# Fitting a minibinder helix to the thioesterase PaaI

An arginine projects from a loop near the C-terminus of the target, the bacterial acyl-coenzyme A thioesterase PaaI, offering both a positive charge and a long side chain to lean against. Beside it runs a strand carrying three consecutive glutamates. The first helix of an 82-residue minibinder was modelled across this site. Every structure and binding effect described here was computed, and none was measured.

Target sequence: MDSLEEVRARYDADTFPRSLGIELLELAPGYARVAMTLTENMVNFHGIGHGGAIFTLADTALGLASNSRGDPAVALTVTINYLSPAPVGTRLVATAEEEHLTRHTGVYRLTVTTSNGQNIALAQGTVYRQAKKRCPEQYS

Starting binder: NDDDDDLYYNVEYRMHRALRKARRKGADEKIIEALEALLKALEKVQSLEELKKVRALLRIVIRILRAQFGDDDDDDDLEEAQ

A model of the two together, with the target as the first chain:
Amino acid sequence: MDSLEEVRARYDADTFPRSLGIELLELAPGYARVAMTLTENMVNFHGIGHGGAIFTLADTALGLASNSRGDPAVALTVTINYLSPAPVGTRLVATAEEEHLTRHTGVYRLTVTTSNGQNIALAQGTVYRQAKKRCPEQYS
Amino acid sequence: NDDDDDLYYNVEYRMHRALRKARRKGADEKIIEALEALLKALEKVQSLEELKKVRALLRIVIRILRAQFGDDDDDDDLEEAQ
């Protein structure tokens, strides 16, 4: 557990996602779910959910999932596709799940959905990891 | 070496993914206990030979999970909208 409790505590101190009302729903090794309700200041010129707010929700999930093992990880690339508009008041859930992991690389599938399962965005995030050596170099 | 370390983390993430799927799909407690035991064994791996043995056991458990839960092992509402 210790790494999950540590990551959760660091998230509680992270002011930017909390200022958007992003709440942590679930955290496990390589997996995170977060939620946010779109407010009036999170809309674009057309009155639908701002892509930046949606991205921030997905990025928060990525940061939690990729750091969940206690090894520091930072995002290198996030590619996001915005699939459907979401109006003010919509509760959005972002999920990050590991698709690939090596000592220095993590790749995560990121989804942003409504509570009834509509896909709002689909993304992939790649992170750089500073993970510990685990196998001795004595054998091949 | 770096290839062995990469394999270690590759096995670890697959193990956690399998465990999360098993819990989400309501798999038999014996399967969940097997995955948890494999995670503990993975933490104690000290050689590539041991790592490959743990990987082989994980592949067996994953095969059992696929036989029980079929074609939708990655699409349980996290995939594209219809």

Each step edited the parent sequence, the best design up to that point, and was compared with it.

## The strand and its flanking loops

Step 1. With aspartate in place of Tyr13 and threonine in place of Glu80, the binder was predicted to bind more weakly. Tyr13 had lain along target residues Glu98 to Leu101, hydrogen-bonding to the backbone of Glu99. Aspartate lost that bond, reached only Glu98 and Leu101, and brought its negative charge close to Glu98. Position 80 made no lasting contact either way, so the shorter reach and like charge were plausible causes.

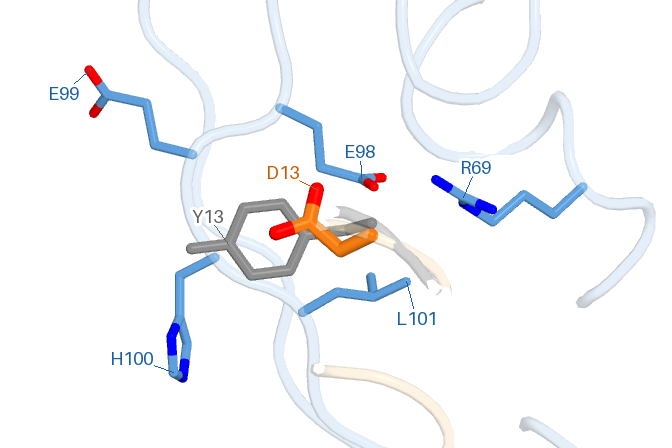
Aspartate in place of Tyr13 near target Glu98 and Leu101, with the old side chain gray, the new one orange and target residues blue. These views use one predicted model apiece and draw its polar contacts as dashes; some don't hold up in repeat predictions, and the text doesn't count them.

Step 2. On a quick pass, glutamate in place of Tyr9 with glutamine in place of Glu80 seemed to hurt predicted binding badly. Tyr9 had nestled among the target's Leu101, Thr102, Arg103, Ala131 and Arg134 and hydrogen-bonded to its Lys132 backbone. The variant could not be placed reliably, leaving its contacts unknown, but a small charged group probably could not replace the ring.

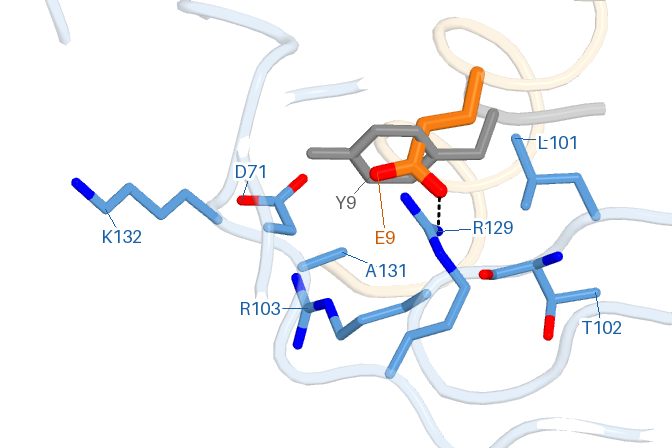
Glutamate in place of Tyr9, with target Leu101, Arg103 and Ala131.

Step 3. Tryptophan in place of Tyr9, with serine in place of Ala81, was annotated as neutral for predicted affinity. Tryptophan kept the same neighbours but dropped the bond to target Lys132, suggesting that aromatic bulk mattered more than the hydroxyl. Position 81 lost only a faint contact.

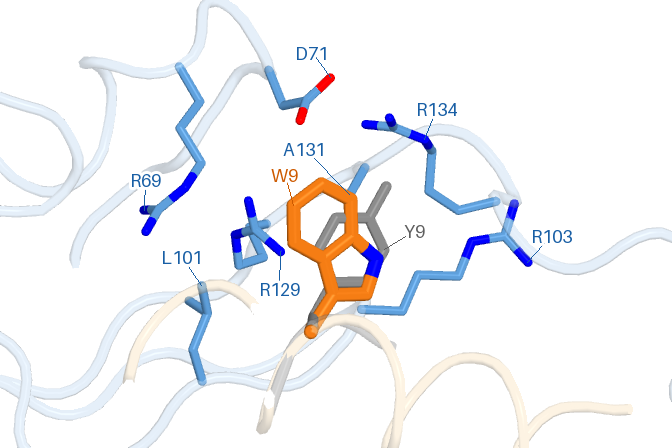
Tryptophan in place of Tyr9, with target Leu101, Arg103 and Arg134.

Step 4. Following the introduction of arginine in place of Asp5 and glutamate in place of Leu78, modelled binding was weaker. Asp5 had formed a salt bridge with target Arg103 and hydrogen bonds to the backbone of Arg134 and Cys135, whereas Leu78 had only grazed the target. The variant's placement was uncertain, though repulsion between arginine and this basic patch was a reasonable inference.

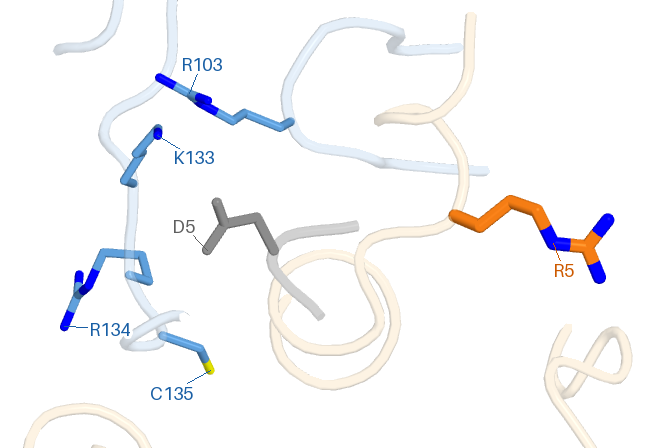
Arginine in place of Asp5, laid onto the earlier pose beside target Arg103, Lys133 and Arg134.

Step 5. A first look at tyrosine in place of Glu79 and histidine in place of Ala81 suggested no change in predicted binding. Tyr79 merely brushed target Glu99, and His81 found no stable partner. The binder's tail appeared to contribute little.

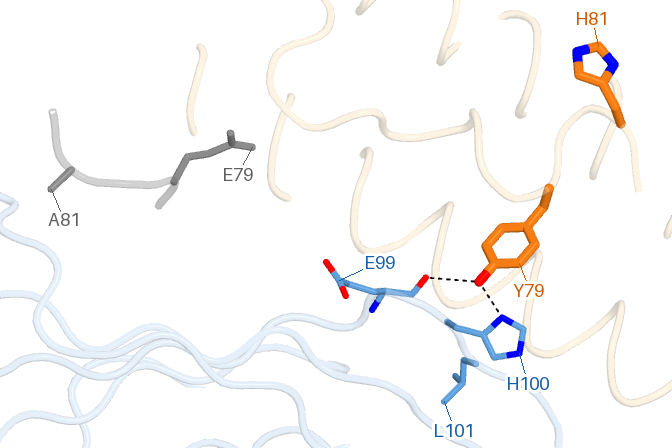
Tyrosine in place of Glu79 and histidine in place of Ala81 near target Glu99, with the old binder laid onto the new pose.

Step 6. Glutamate in place of Tyr13, with glutamine in place of Ala81, was marked affinity-neutral in the predictions. Like aspartate, glutamate touched only target Glu98 and Leu101, and Gln81 stayed free. This time no close pairing of like charges appeared, perhaps because the longer side chain could turn its carboxylate away. Losing the ring was therefore not necessarily costly.

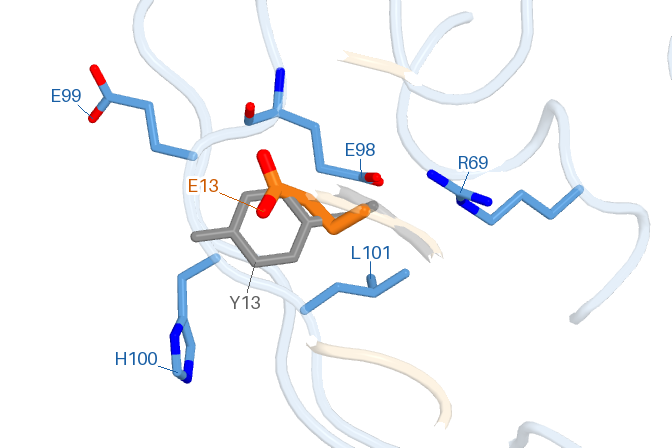
Glutamate in place of Tyr13, with target Glu98 and Leu101.

Step 7. With histidine in place of Tyr13 and aspartate in place of His16, the binder was predicted to bind far more strongly. His13 retained the bond to the target's Glu99 backbone and added one to Glu98. Asp16 stayed against target Pro29 and gained a salt bridge with Arg69. Both edits complemented nearby charges, and their shares could not be separated. The pair entered the parent sequence.

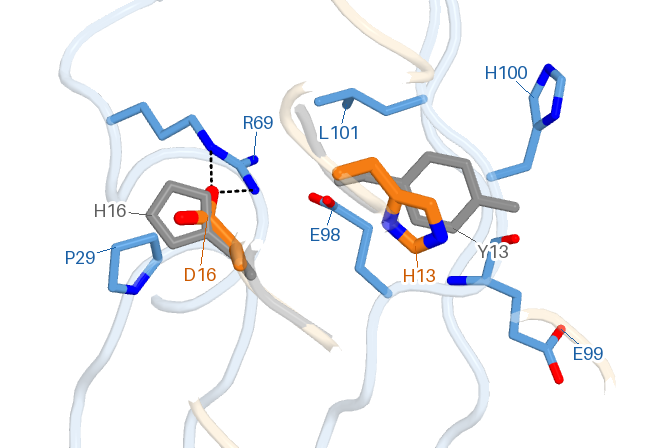
Histidine in place of Tyr13 and aspartate in place of His16, with target Pro29, Arg69, Glu98 and Glu99.

## The C-terminal loop and the edges of the site

Step 8. At a glance, asparagine in place of Asp4 with isoleucine in place of Arg24 seemed neutral for predicted binding. Asp4 had only skimmed target Cys135 and Gln138. Asn4 settled against Cys135 and hydrogen-bonded to the Glu137 backbone, without evident benefit. Position 24 remained outside the interface.

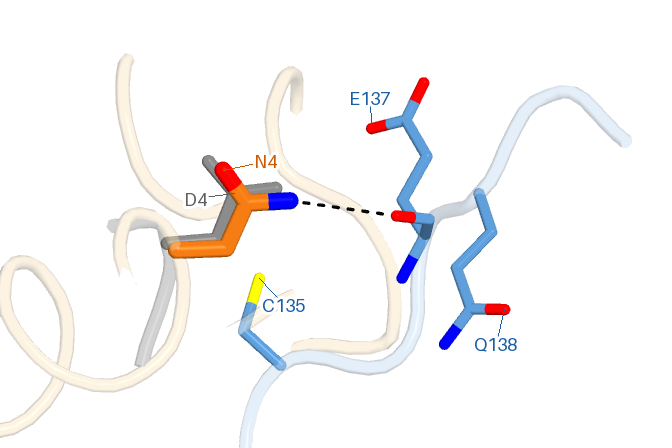
Asparagine in place of Asp4, with target Cys135, Glu137 and Gln138.

Step 9. Histidine in place of Arg24, with asparagine in place of Leu51, was annotated as reducing predicted affinity. Neither new residue held onto the target, and Leu51 had touched its Cys135 only lightly. Elsewhere, backbone hydrogen bonds from binder Asn10 to target Leu101 and from binder Glu43 to target Arg134 disappeared. Contacts at the edited positions did not explain the loss, though removing a helical leucine may have unsettled the fold.

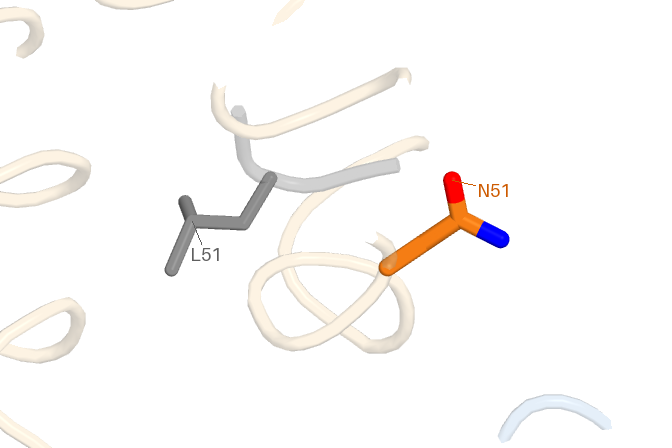
Asparagine in place of Leu51, with the old binder laid onto the new pose and no target residue close enough to draw.

Step 10. Following the introduction of tyrosine in place of Asp4 and tryptophan in place of Tyr8, computed binding was stronger. Tyr4 spread across target Arg134, Cys135 and Pro136, while Trp8 rested on Arg134 without the old hydrogen bond. That arginine also gained a hydrogen bond from binder Tyr9 and a salt bridge from binder Glu43. Aromatic faces suit arginine and proline, which may explain the pair's gain. Both edits joined the parent sequence.

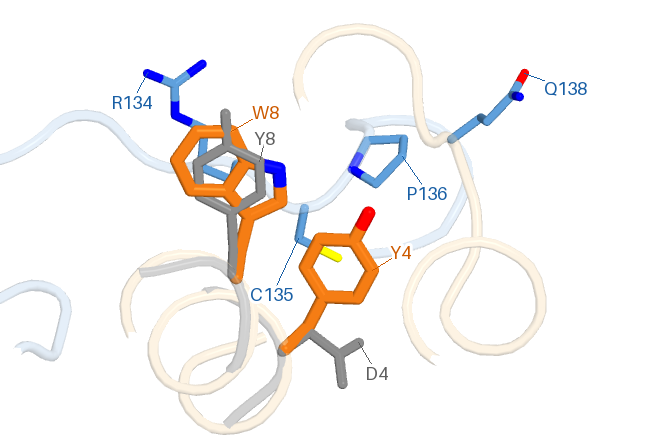
Tyrosine in place of Asp4 and tryptophan in place of Tyr8, with target Arg134, Cys135 and Pro136.

Step 11. A quick pass on glutamine in place of Asp5 and leucine in place of Trp8 pointed to poorer predicted binding. Gln5 gave up the salt bridge with target Arg103 and the bond to the Cys135 backbone. Leu8 still touched target Arg134, but binder Tyr4 slipped off Arg134 and Cys135. The lost charge, the lost ring or both could have been responsible.

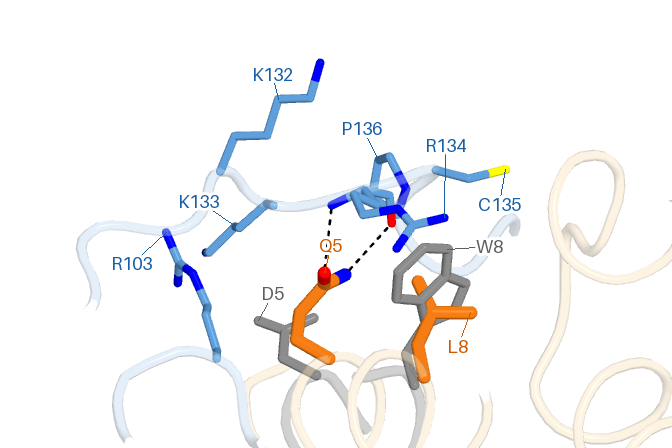
Glutamine in place of Asp5 and leucine in place of Trp8, with target Arg103, Arg134 and Cys135.

Step 12. Asparagine in place of Tyr4, with lysine in place of Arg20, was marked as sharply reducing predicted affinity. Asn4 reached only target Cys135, and binder Tyr9 lost its bond to Arg134. Lys20 traded contact with target Tyr31 for a salt bridge with Glu97, while binder Asp16 left Pro29. Since asparagine had been no better than aspartate in step 8, losing the ring was a likely contributor, although the lysine may have shared the cost.

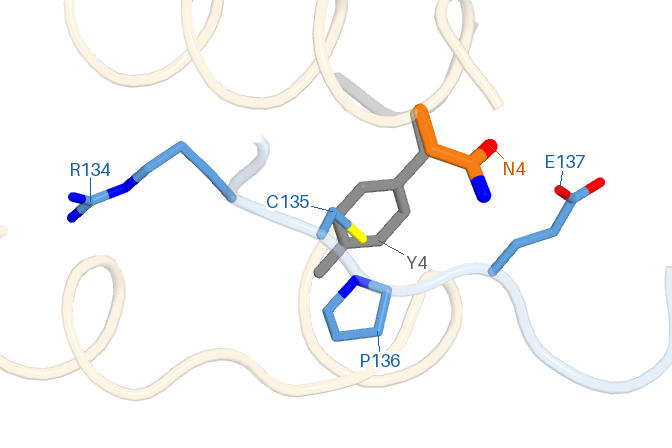
Asparagine in place of Tyr4, with target Arg134, Cys135 and Pro136.

Step 13. With glutamine in place of Trp8 and phenylalanine in place of Arg20, the binder was expected to bind more weakly. Phe20 kept contact with target Tyr31 and added Ala28. Gln8 still met target Arg134, but that arginine's salt bridge passed from binder Glu43 to Glu12. Thinner cover over the arginine was one possible cause.

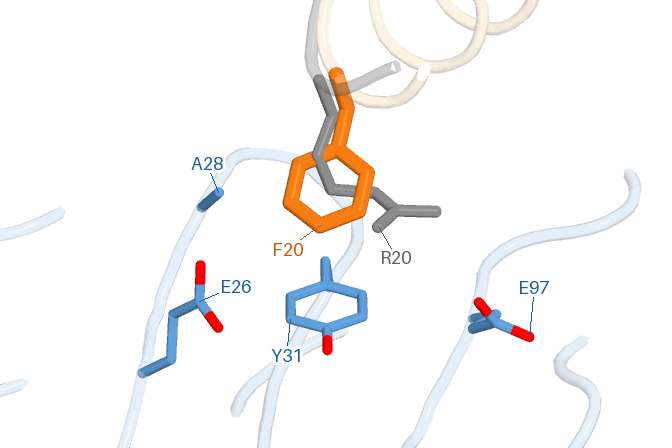
Phenylalanine in place of Arg20, with target Ala28, Tyr31 and Glu97.

Step 14. On first inspection, tyrosine in place of Asp6 with phenylalanine in place of Trp8 seemed to hurt predicted binding. Tyr6 stayed on target Thr102 but lost the bond to the Arg103 backbone, and Phe8 remained on Arg134. Binder Asp5 also lost its salt bridge with Arg103, and binder Asn10 its bond to Leu101. The bulkier residue at position 6 may have disturbed this network, though the smaller ring at 8 could also have mattered.

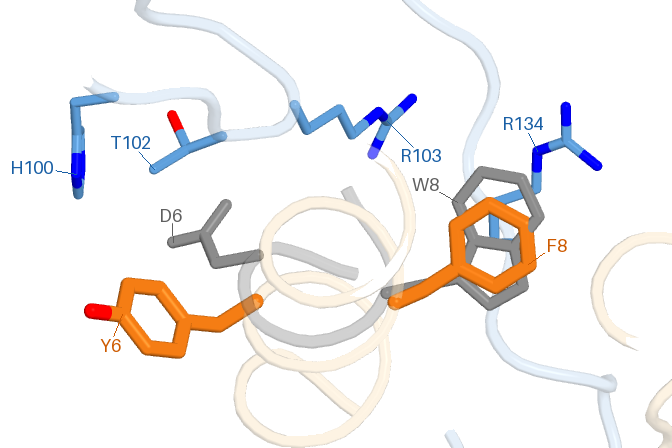
Tyrosine in place of Asp6 and phenylalanine in place of Trp8, with target Thr102, Arg103 and Arg134.

## The contact with target Arg69

Step 15. Glutamine in place of Glu12, with alanine in place of Met15, was annotated as leaving predicted affinity about level. The salt bridge from position 12 to target Arg69 became a simple contact, perhaps tolerated because binder Asp16 also paired with that arginine. Position 15 had no lasting partner before or after.

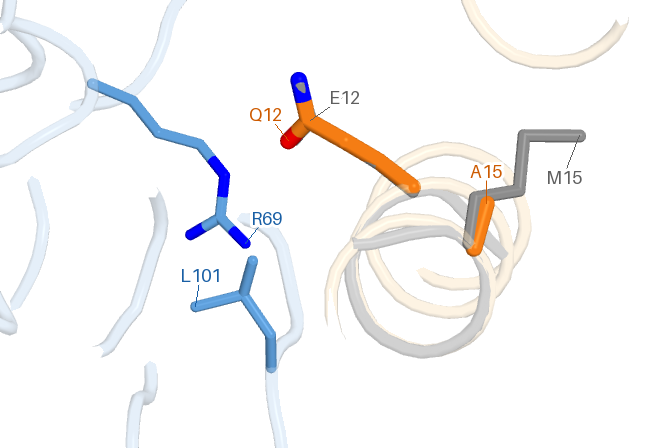
Glutamine in place of Glu12 and alanine in place of Met15, with target Arg69 and Leu101.

Step 16. Following the introduction of glutamine in place of Glu12 and lysine in place of Arg59, modelled binding was about as strong as before. Gln12 again touched target Arg69 without a salt bridge, and position 59 lay outside the interface. Binder Tyr9 lost its hydrogen bond to target Arg134, suggesting that this bond too was dispensable.

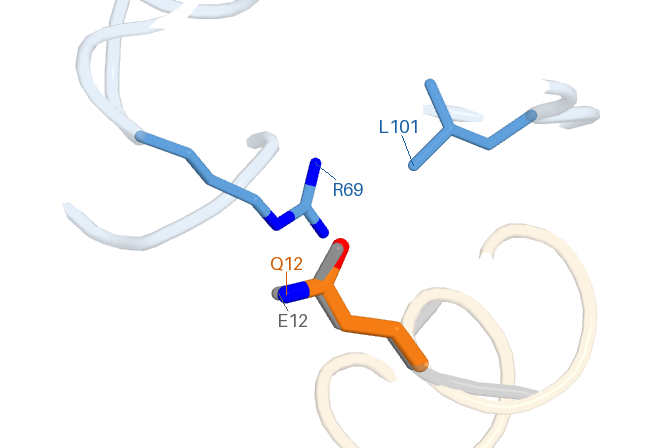
Glutamine in place of Glu12, with target Arg69 and Leu101.

## What the target favored

The best design carried Tyr4, Trp8, His13 and Asp16. It was predicted to bind far more strongly than the starting binder, with a confidently modelled interface.

Final binder: NDDYDDLWYNVEHRMDRALRKARRKGADEKIIEALEALLKALEKVQSLEELKKVRALLRIVIRILRAQFGDDDDDDDLEEAQ

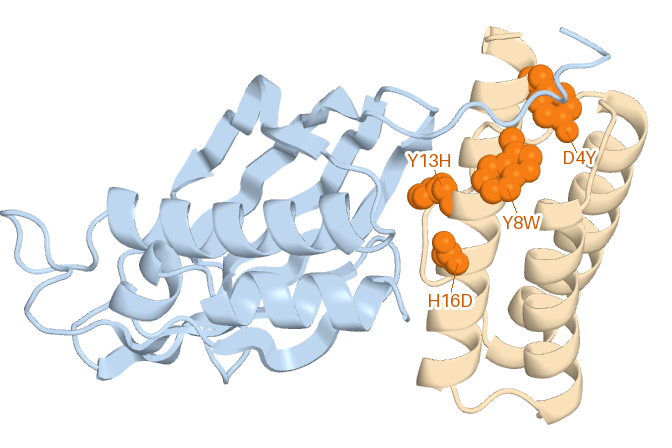
The final complex, with the target pale blue, the binder pale orange and the side chains that differ from the start as orange spheres.

The predictions favored aromatic residues around the target's Arg134: tyrosine at binder position 4, extending over Cys135 and Pro136, tryptophan at 8, and tyrosine or tryptophan at 9, reaching Leu101 and Ala131. They also favored aspartates at 5 and 6 to engage the side chain and backbone of target Arg103. Farther along the helix, the preferred pair was histidine at 13, hydrogen-bonding to the acidic strand, and aspartate at 16, facing target Arg69. The charge at 12 appeared optional, and edits in the tail seemed to matter little.

Since edits came in pairs, the warnings remained inferences. The predictions argued against smaller side chains at 4, 8 or 9, removing or reversing the charge at 5, a bulky ring at 6, and aspartate at 13 beside target Glu98. They also gave reason to keep binder Arg20 and Leu51.